The target is the UPF0102 protein DHW14_08220 from Bacillota, or possibly one domain of it.

Target sequence: MVRAGKGGAGPGCARRGGRRDRPRGRAAGLGRVGEEAAARYLVGVGYRVIERNYRCRAGEIDLIALDGEVLCFIEVKARRTGAYGGGLEAVEGRKRARLRRAASWYLGRFGDRLPPCRCDVAEVWLDPEGRPERVTLVRNAF

Starting binder sequence: NWAVELLKRLVEETGGDYSEAVRRAIREIARRGSDDDSVAEFFGRLLKAQNNPEFLKRFVEEVLSQ

Folding the sequences together gives this model.
């Protein structure tokens, strides 16, 4: 059971008052904003998000979620107006290699009961101010 | 890379059942885990093949022709 730990509106659940005084997440960077938008979109289309920012020594995965029985390893990509050139392909390749390594380690926890799996991409489109505008999902993207 | 040879062996062991061979290969690679980029890339292709029958056939036949 969670410690109702969100400090709900219930009596005495506010453990500390200072943690909400200032907007801090805005300065954290586009990755966090994009990840949150992707996670909300996935939930809205029926996925169940089960883990965020999974890291192991071999790599990392932005989001892990279930699409029905299919375990999905999800790369979150932020996109802006404008076209990408060929140079970005190498950067994408390294991030995907890290995701694939992490997926192989994550799946070890299932032993012989390995679920069907795939890798999806959630493309988060940002407006000129860097705010998420829309998300597109590419299933079995890589 | 050892994962390529693993898949070839599993195709033989399954009597040419590509889907089962891929499933077993995924399980074995996950059991070991991998820090090797070439194995990780191959693992990603196995996952994709699991979810795409047309890709599955093409992928396995490509591997066997190597």
């Amino acid at each position: 059971m969670v410690r109702a730990g969100k400090g709900g509106a219930g009596p005495g659940c506010a453990r500390r008052g200072g943690r909400r005084d200032r907007p801090r997440g805005r300065a954290a960077g586009l990755g966090r904003v994009g990840e949150e938008a992707a996670a909300r979109y996935l939930v809205g289309v029926g996925y169940r998000v089960i883990e965020r920012n999974y890291r192991c020594r071999a790599g990392e995965i932005d989001l892990i979620a279930l699409d029905g029985e299919v375990l999905c390893f999800i790369e979150v990509k932020a996109r802006r107006t404008g076209a990408y050139g060929g140079g970005l392909e190498a950067v994408e390749g390294r991030k995907r290699a890290r995701l694939r390594r992490a997926a192989s380690w994550y799946l070890g926890r299932f032993g012989d009961r390995l679920p069907p799996c795939r890798c999806d991409v959630a493309e988060v489109w940002l407006d000129p101010e860097g705010r998420p505008e829309r998300v597109t999902l590419v299933r079995n993207a890589f | 890379n050892w994962a390529v040879e693993l898949l070839k062996r599993l195709v033989e062991e399954t009597g040419g059942d590509y889907s089962e061979a891929v499933r077993r290969a995924i399980r074995e690679i996950a059991r070991r885990g991998s820090d090797d980029d070439s194995v990780a890339e191959f693992f990603g292709r196995l996952l994709k093949a699991q979810n795409n029958p047309e890709f599955l056939k093409r992928f396995v036949e490509e591997v066997l022709s190597q």

Every structure and outcome here is a computed prediction, with no lab measurement behind it.

Problem: A mutant combines G33I, D35M and N52L. Binder Gly33 grazes target Ser104 and Trp105, Asp35 forms a salt bridge with target Arg57 and a hydrogen bond with Trp105, and Asn52 brushes target Asn140. Is its predicted binding stronger, weaker or unchanged relative to the start?

Solution: Much weaker, with no reliable placement on the target. Methionine cannot supply the aspartate's charge, which may matter, but the three effects cannot be separated.

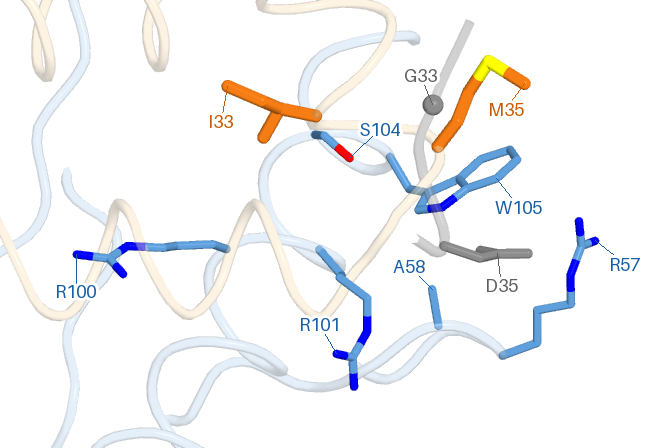
D35M and G33I laid onto the earlier pose near target Arg57, Ser104 and Trp105, with old side chains gray, new ones orange and target residues blue. Each close-up shows one of several predicted models, with close polar atoms joined by dashes; some don't hold up in repeat predictions, and the text doesn't count them.

Problem: Consider S34H with K48S. The backbone of binder Ser34 hydrogen-bonds to target Ser104 and Trp105, while Lys48 skims target residues 140 to 142. Which is predicted to bind more tightly, this mutant or the start?

Solution: The start. His34 contacts target Arg101 and hydrogen-bonds to Ser104 and Trp105, but Ser48 only grazes Asn140. Binder Asp35 and Gln50 lose hydrogen bonds and Ala40 leaves target Arg100, perhaps outweighing the gains.

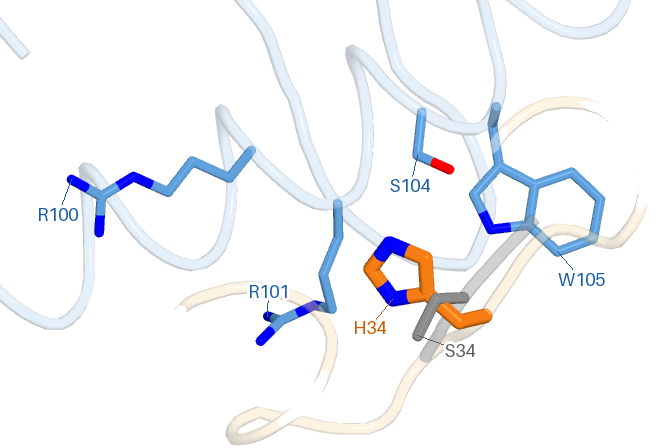
S34H beside target Arg101, Ser104 and Trp105.

Problem: Binder Ser34 makes those two backbone hydrogen bonds, and Glu41 lightly touches target Arg100. Does S34G with E41R bring stronger predicted binding than the start?

Solution: No, it weakens. Gly34 keeps only the bond to target Ser104, although binder Asp35 gains packing against Trp105. Glycine may loosen the loop, and Arg41 puts a positive charge near the target's arginine.

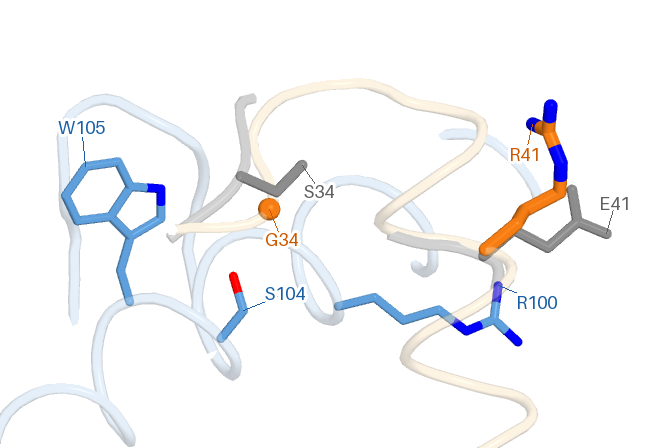
S34G and E41R with target Arg100, Ser104 and Trp105.

Problem: Binder Arg31 has no lasting target contact, and Lys48 skims target Asn140, Ala141 and Phe142. A basic question: what do R31K and K48Y do to predicted affinity?

Solution: They raise it, and both are carried forward. Lys31 forms a salt bridge with target Asp112, and Tyr48 lies against Asn140 and Phe142, where a broad ring plausibly fits better than a flexible, charged chain. Either could offset binder Gln50 losing its hydrogen bond to the target Cys117 backbone.

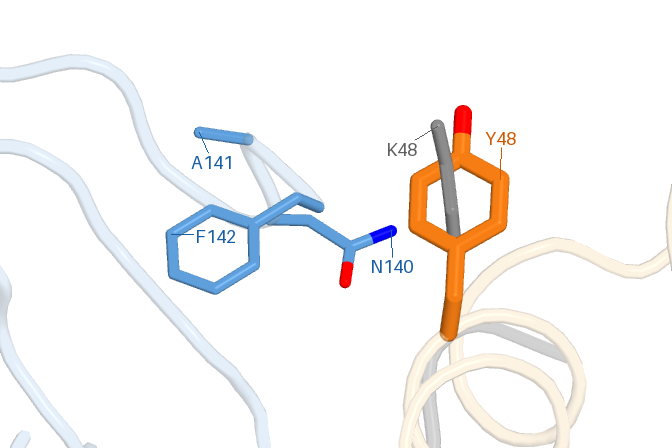
K48Y beside target Asn140, Ala141 and Phe142.

Problem: In the best design so far, Ala30 rests against target Leu107 and Glu41 forms a salt bridge with target Arg100. Explain whether A30I with E41Q gains or loses predicted affinity.

Solution: It loses affinity. Ile30 reaches both target Leu107 and Leu114, but neutral Gln41 cannot keep the salt bridge. Binder Ile26, Lys31 and Ser34 also lose contacts with target Leu114, Asp112 and Ser104 respectively, suggesting that the bulkier residue shifts its helix.

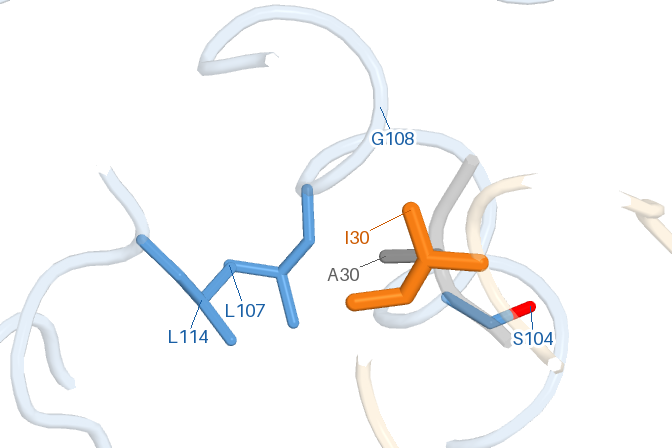
A30I near target Leu107 and Leu114.

Problem: Binder Asp35 hydrogen-bonds to target Trp105, and Tyr48 lies against target Asn140 and Phe142. Against the best design so far, sort D35E with Y48F by predicted binding: stronger, weaker or unchanged.

Solution: Much weaker. Glu35 trades the hydrogen bond for a salt bridge with target Arg57, while Phe48 keeps the ring's contacts. Binder Ser34 loses its bond to target Ser104, and Ala40 leaves Arg100. The longer acid may displace the loop, but these changes hardly explain so large a drop.

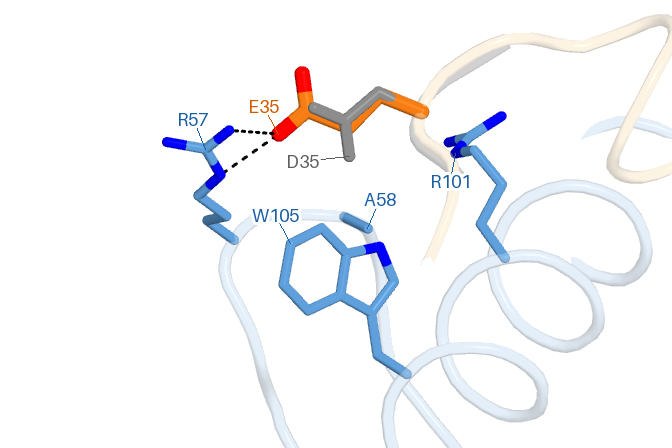
D35E near target Arg57 and Trp105.

Problem: Binder Arg27 leans on target Asp112, and Leu47 grazes target Cys117 and Cys119. Which is predicted to bind more tightly, the mutant with R27K and L47F or the best design so far?

Solution: The best design so far, by a wide margin. The mutant's position on the target is uncertain. A phenyl ring may be too bulky beside the target's strand, though the lysine could also be responsible.

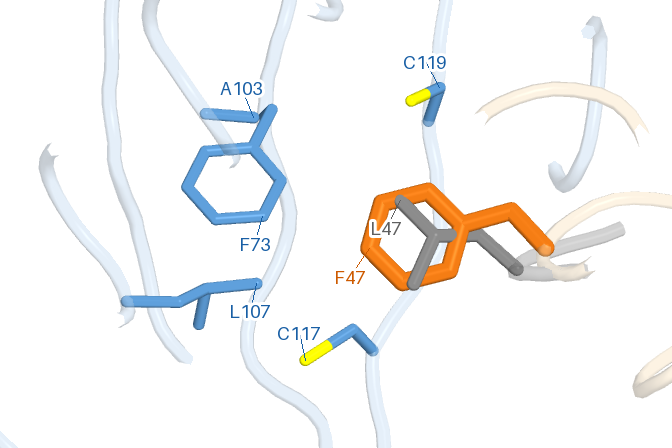
L47F among target Phe73, Leu107, Cys117 and Cys119.

Problem: Binder Gly33 scarcely meets target Ser104 and Trp105, and Leu47 scarcely meets target Cys117 and Cys119. Does G33Y with L47I strengthen predicted binding over the best design so far?

Solution: Yes, and both replacements stay. Tyr33 spreads over target Ala58, Ser104 and Trp105, and Ile47 fits against Cys117 and Arg118. Binder Lys31 and Asn51 add contacts with target Gly111 and Arg118, respectively. Binder Ser34 and Asp35 give up hydrogen bonds, so the added packing appears to be worth more than those bonds.

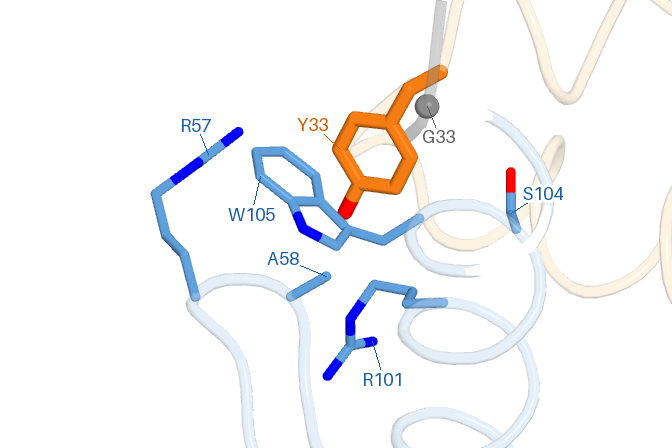
G33Y with target Ala58, Ser104 and Trp105.

Problem: Binder Ser19 has no persistent target contact, Ile26 now only brushes target Leu114, and Asn52 brushes target Asn140. What do S19E, I26M and N52T do to the predicted affinity of the best design so far?

Solution: They raise it, and all three are kept. Met26 settles against target Leu114, probably helped by its longer reach, and Thr52 hydrogen-bonds to Asn140. Binder Arg27 also gains target Leu114, and Ile47 gains Cys119. Glu19 makes no lasting contact, so its contribution is unclear.

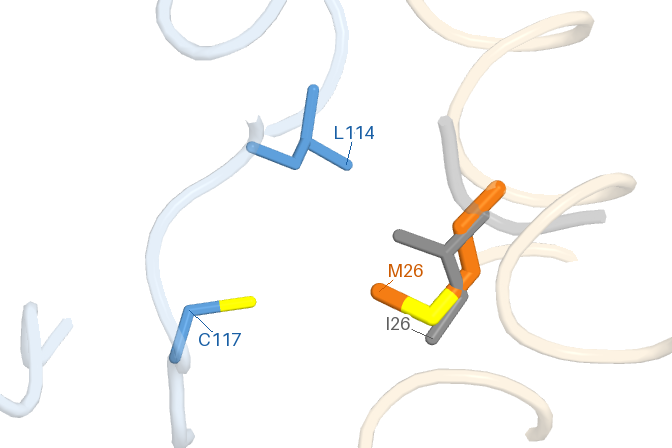
I26M beside target Leu114 and Cys117.

Problem: Binder Arg27 lies along target Asp112 and Leu114, and Ile47 covers target Cys117, Arg118 and Cys119. Explain whether R27I with I47V gains or loses predicted affinity against the best design so far.

Solution: It loses a great deal, and no dependable complex emerges. Both side chains become shorter and one loses its charge, so either site may be left underfilled.

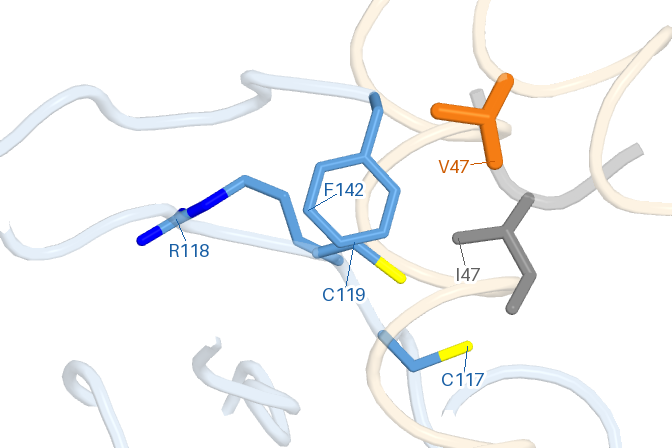
I47V laid onto the earlier pose beside target Cys117, Arg118 and Cys119.

Problem: Binder Tyr33 contacts target Ala58, Arg101, Ser104 and Trp105, while Glu41 grazes target Arg100. Where does Y33I with E41K fall against the best design so far: predicted stronger, weaker or unchanged?

Solution: Weaker. Ile33 retains only target Trp105, suggesting that a compact branched chain cannot span the ring's patch. Lys41 still grazes Arg100, now with a like charge that may add to the loss.

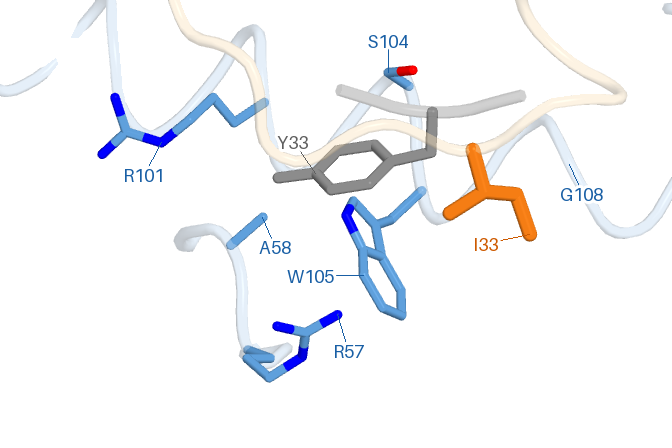
Y33I near target Ala58, Arg101, Ser104 and Trp105.

Problem: Binder Arg27 contacts target Asp112 and Leu114, Ala30 meets target Leu107, and Lys31 touches target Gly111 and pairs with Asp112. Compare the best design so far with a mutant carrying R27N, A30N and K31F: which is predicted to bind more tightly?

Solution: The best design so far, by far. The mutant cannot be placed with confidence. It removes both positive charges near target Asp112 and brings a polar amide to hydrophobic Leu107, any of which could be costly.

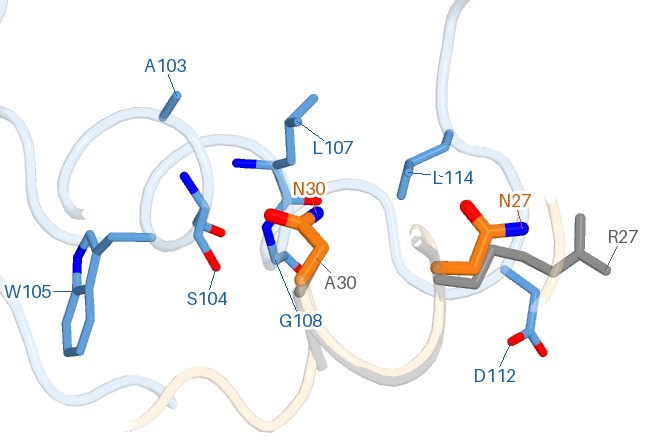
A30N and R27N laid onto the earlier pose near target Leu107, Asp112 and Leu114.

Problem: Binder Arg27 spans target Asp112 and Leu114, and Asp35 forms a salt bridge with target Arg57. Does R27K with D35V give stronger predicted binding than the best design so far?

Solution: No, it weakens. Lys27 keeps only target Asp112, and Val35 loses the salt bridge, merely brushing Arg101 and Ser104. Binder Tyr33 leaves target Ala58, Arg101 and Ser104, instead hydrogen-bonding to the backbone of Gly108 and Arg109. The aspartate may help hold this loop in place.

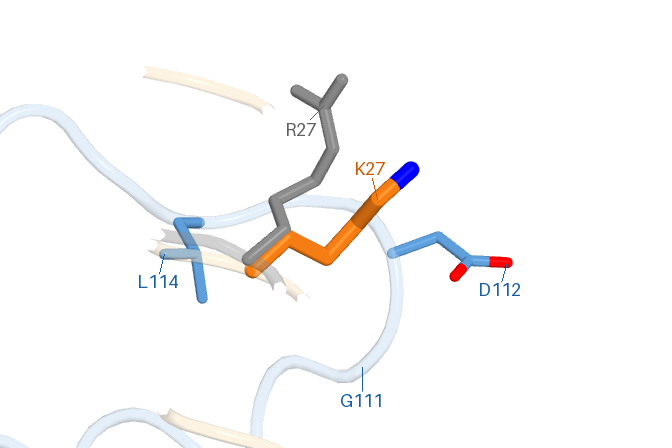
R27K beside target Gly111, Asp112 and Leu114.

Problem: Binder Arg27 contacts target Asp112 and Leu114, and Glu41 just reaches target Arg100. What does R27K paired with E41L do to the predicted affinity of the best design so far?

Solution: It reduces it sharply. Lys27 again misses target Leu114, Leu41 only skims Arg100, and binder Asn51 loses its packing against target Arg118. These modest changes do not fully explain the drop, though losing a negative charge near an arginine-rich surface may contribute.

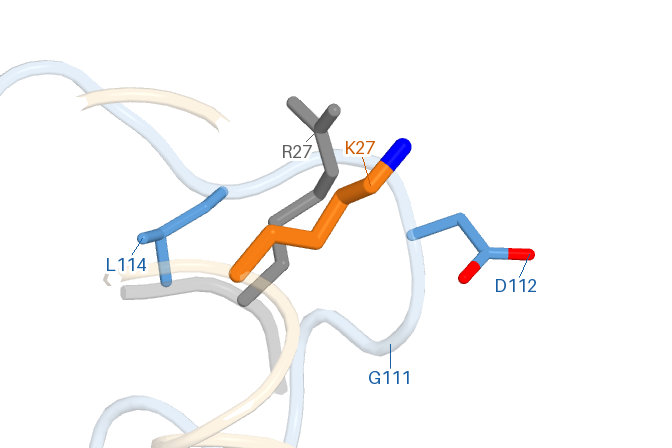
R27K near target Asp112 and Leu114.

Problem: Binder Lys31 meets target Gly111 and Asp112, and Ala40 nestles against target Arg100 and Arg101. Binder Asn51 touches target Arg118 and hydrogen-bonds to the Cys117 backbone and, through its own backbone, to Asn140. Explain whether K31Y, A40Q and N51M together gain or lose predicted affinity against the best design so far.

Solution: They lose heavily, leaving no credible bound arrangement. Tyrosine cannot form the salt bridge, methionine lacks the hydrogen-bonding amide, and glutamine may crowd the target's helix. Their individual shares are unknown.

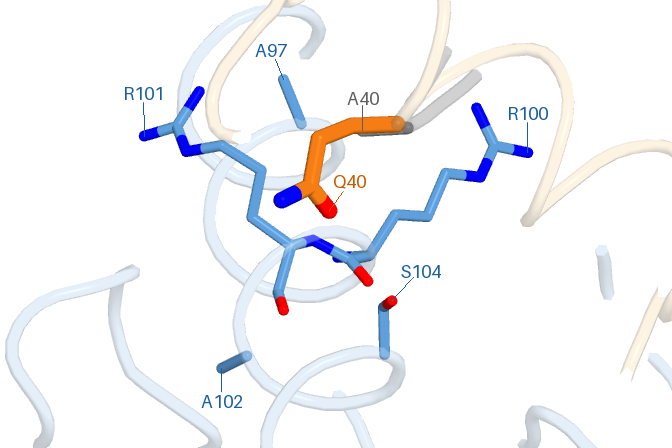
A40Q laid onto the earlier pose near target Ala97, Arg100 and Arg101.

Problem: Binder Met26 contacts target Leu114, Ala40 contacts target Arg100 and Arg101, and Phe43 rests on target Ser104 and Leu107. Classify M26L, A40E and F43H together as predicted stronger, weaker or unchanged against the best design so far.

Solution: Much weaker, with no trustworthy docking. Glutamate might seem suited to two arginines, but there may be room only for a small residue. Histidine is also a more polar partner for target Leu107, and leucine has less reach than methionine.

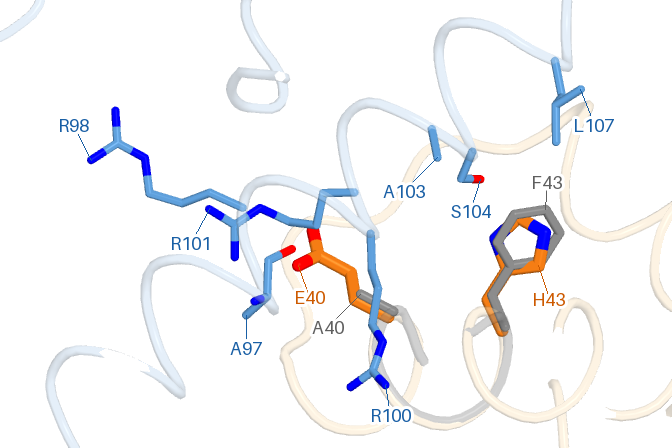
A40E and F43H laid onto the earlier pose near target Arg100, Arg101, Ser104 and Leu107.

Problem: Binder Tyr33 covers target Ala58, Arg101, Ser104 and Trp105, and Thr52 hydrogen-bonds to target Asn140. Which has the tighter predicted binding, the mutant with Y33Q and T52Q or the best design so far?

Solution: The best design so far. Gln33 touches only target Trp105, adding a hydrogen bond to its backbone. Gln52 loses the bond to target Asn140, although binder Asn51 now lies against that residue. A new hydrogen bond apparently cannot repay these combined losses.

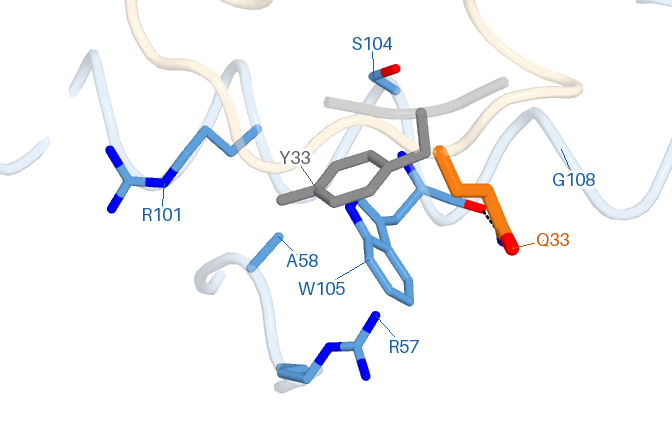
Y33Q near target Ala58, Arg101, Ser104 and Trp105.

Problem: Binder Ala30 sits against target Leu107, and Glu41 grazes target Arg100. Does A30L with E41D bring stronger predicted binding than the best design so far?

Solution: No, it is far weaker, and the binding position becomes uncertain. As with isoleucine and asparagine, position 30 may lack room for a larger side chain. Aspartate keeps the charge at 41, but its shorter reach and poorer helix-forming tendency could also matter.

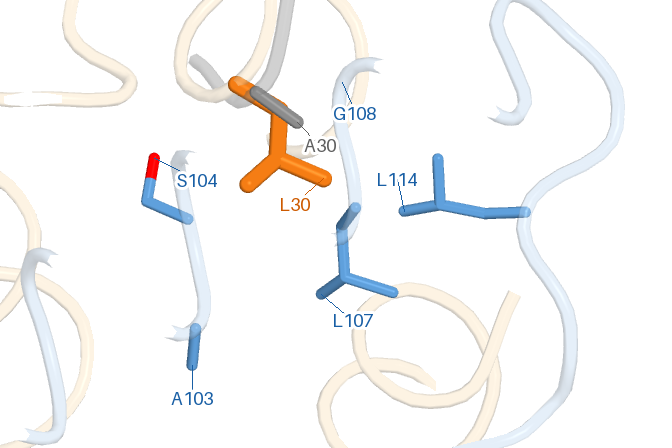
A30L laid onto the earlier pose near target Leu107, Gly108 and Leu114.

The best design overall carries S19E, I26M, R31K, G33Y, L47I, K48Y and N52T. It is predicted to bind far better than the start, with a confidently modelled interface.

Final binder sequence: NWAVELLKRLVEETGGDYEEAVRRAMREIAKRYSDDDSVAEFFGRLIYAQNTPEFLKRFVEEVLSQ

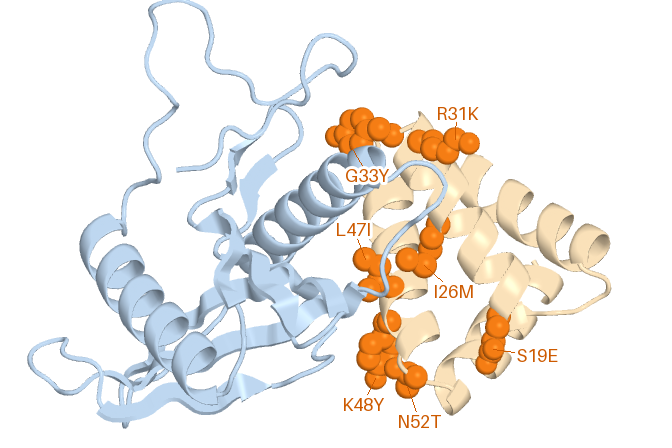
The final complex, with the target pale blue, the binder pale orange and side chains that differ from the start as orange spheres.

The predictions favor a binder that covers the target's helix and neighboring strand with well-fitted side chains. They favor aromatic rings at binder position 33, over target Ala58, Arg101, Ser104 and Trp105, at 43, against Leu107, and at 48, against Asn140 and Phe142. Methionine at 26 suits target Leu114, isoleucine at 47 suits Cys117 through Cys119, and alanines at 30 and 40 appear to allow a close approach.

Around this packing, they favor complementary charges: binder Arg27 and Lys31 beside target Asp112, and binder Asp35, Asp37 and Glu41 toward target Arg57, Arg101 and Arg100, respectively. Binder Asn51 and Thr52 supply hydrogen bonds to the target's Cys117 backbone and Asn140.

The predictions disfavor enlarging binder positions 30 or 40, giving up the ring at 33, moving to a larger or smaller side chain at 47, and replacing Arg27, Ser34, Asp35 or Glu41, even with similar residues. Because every mutant combines replacements, these preferences are inferred from patterns rather than from isolated effects.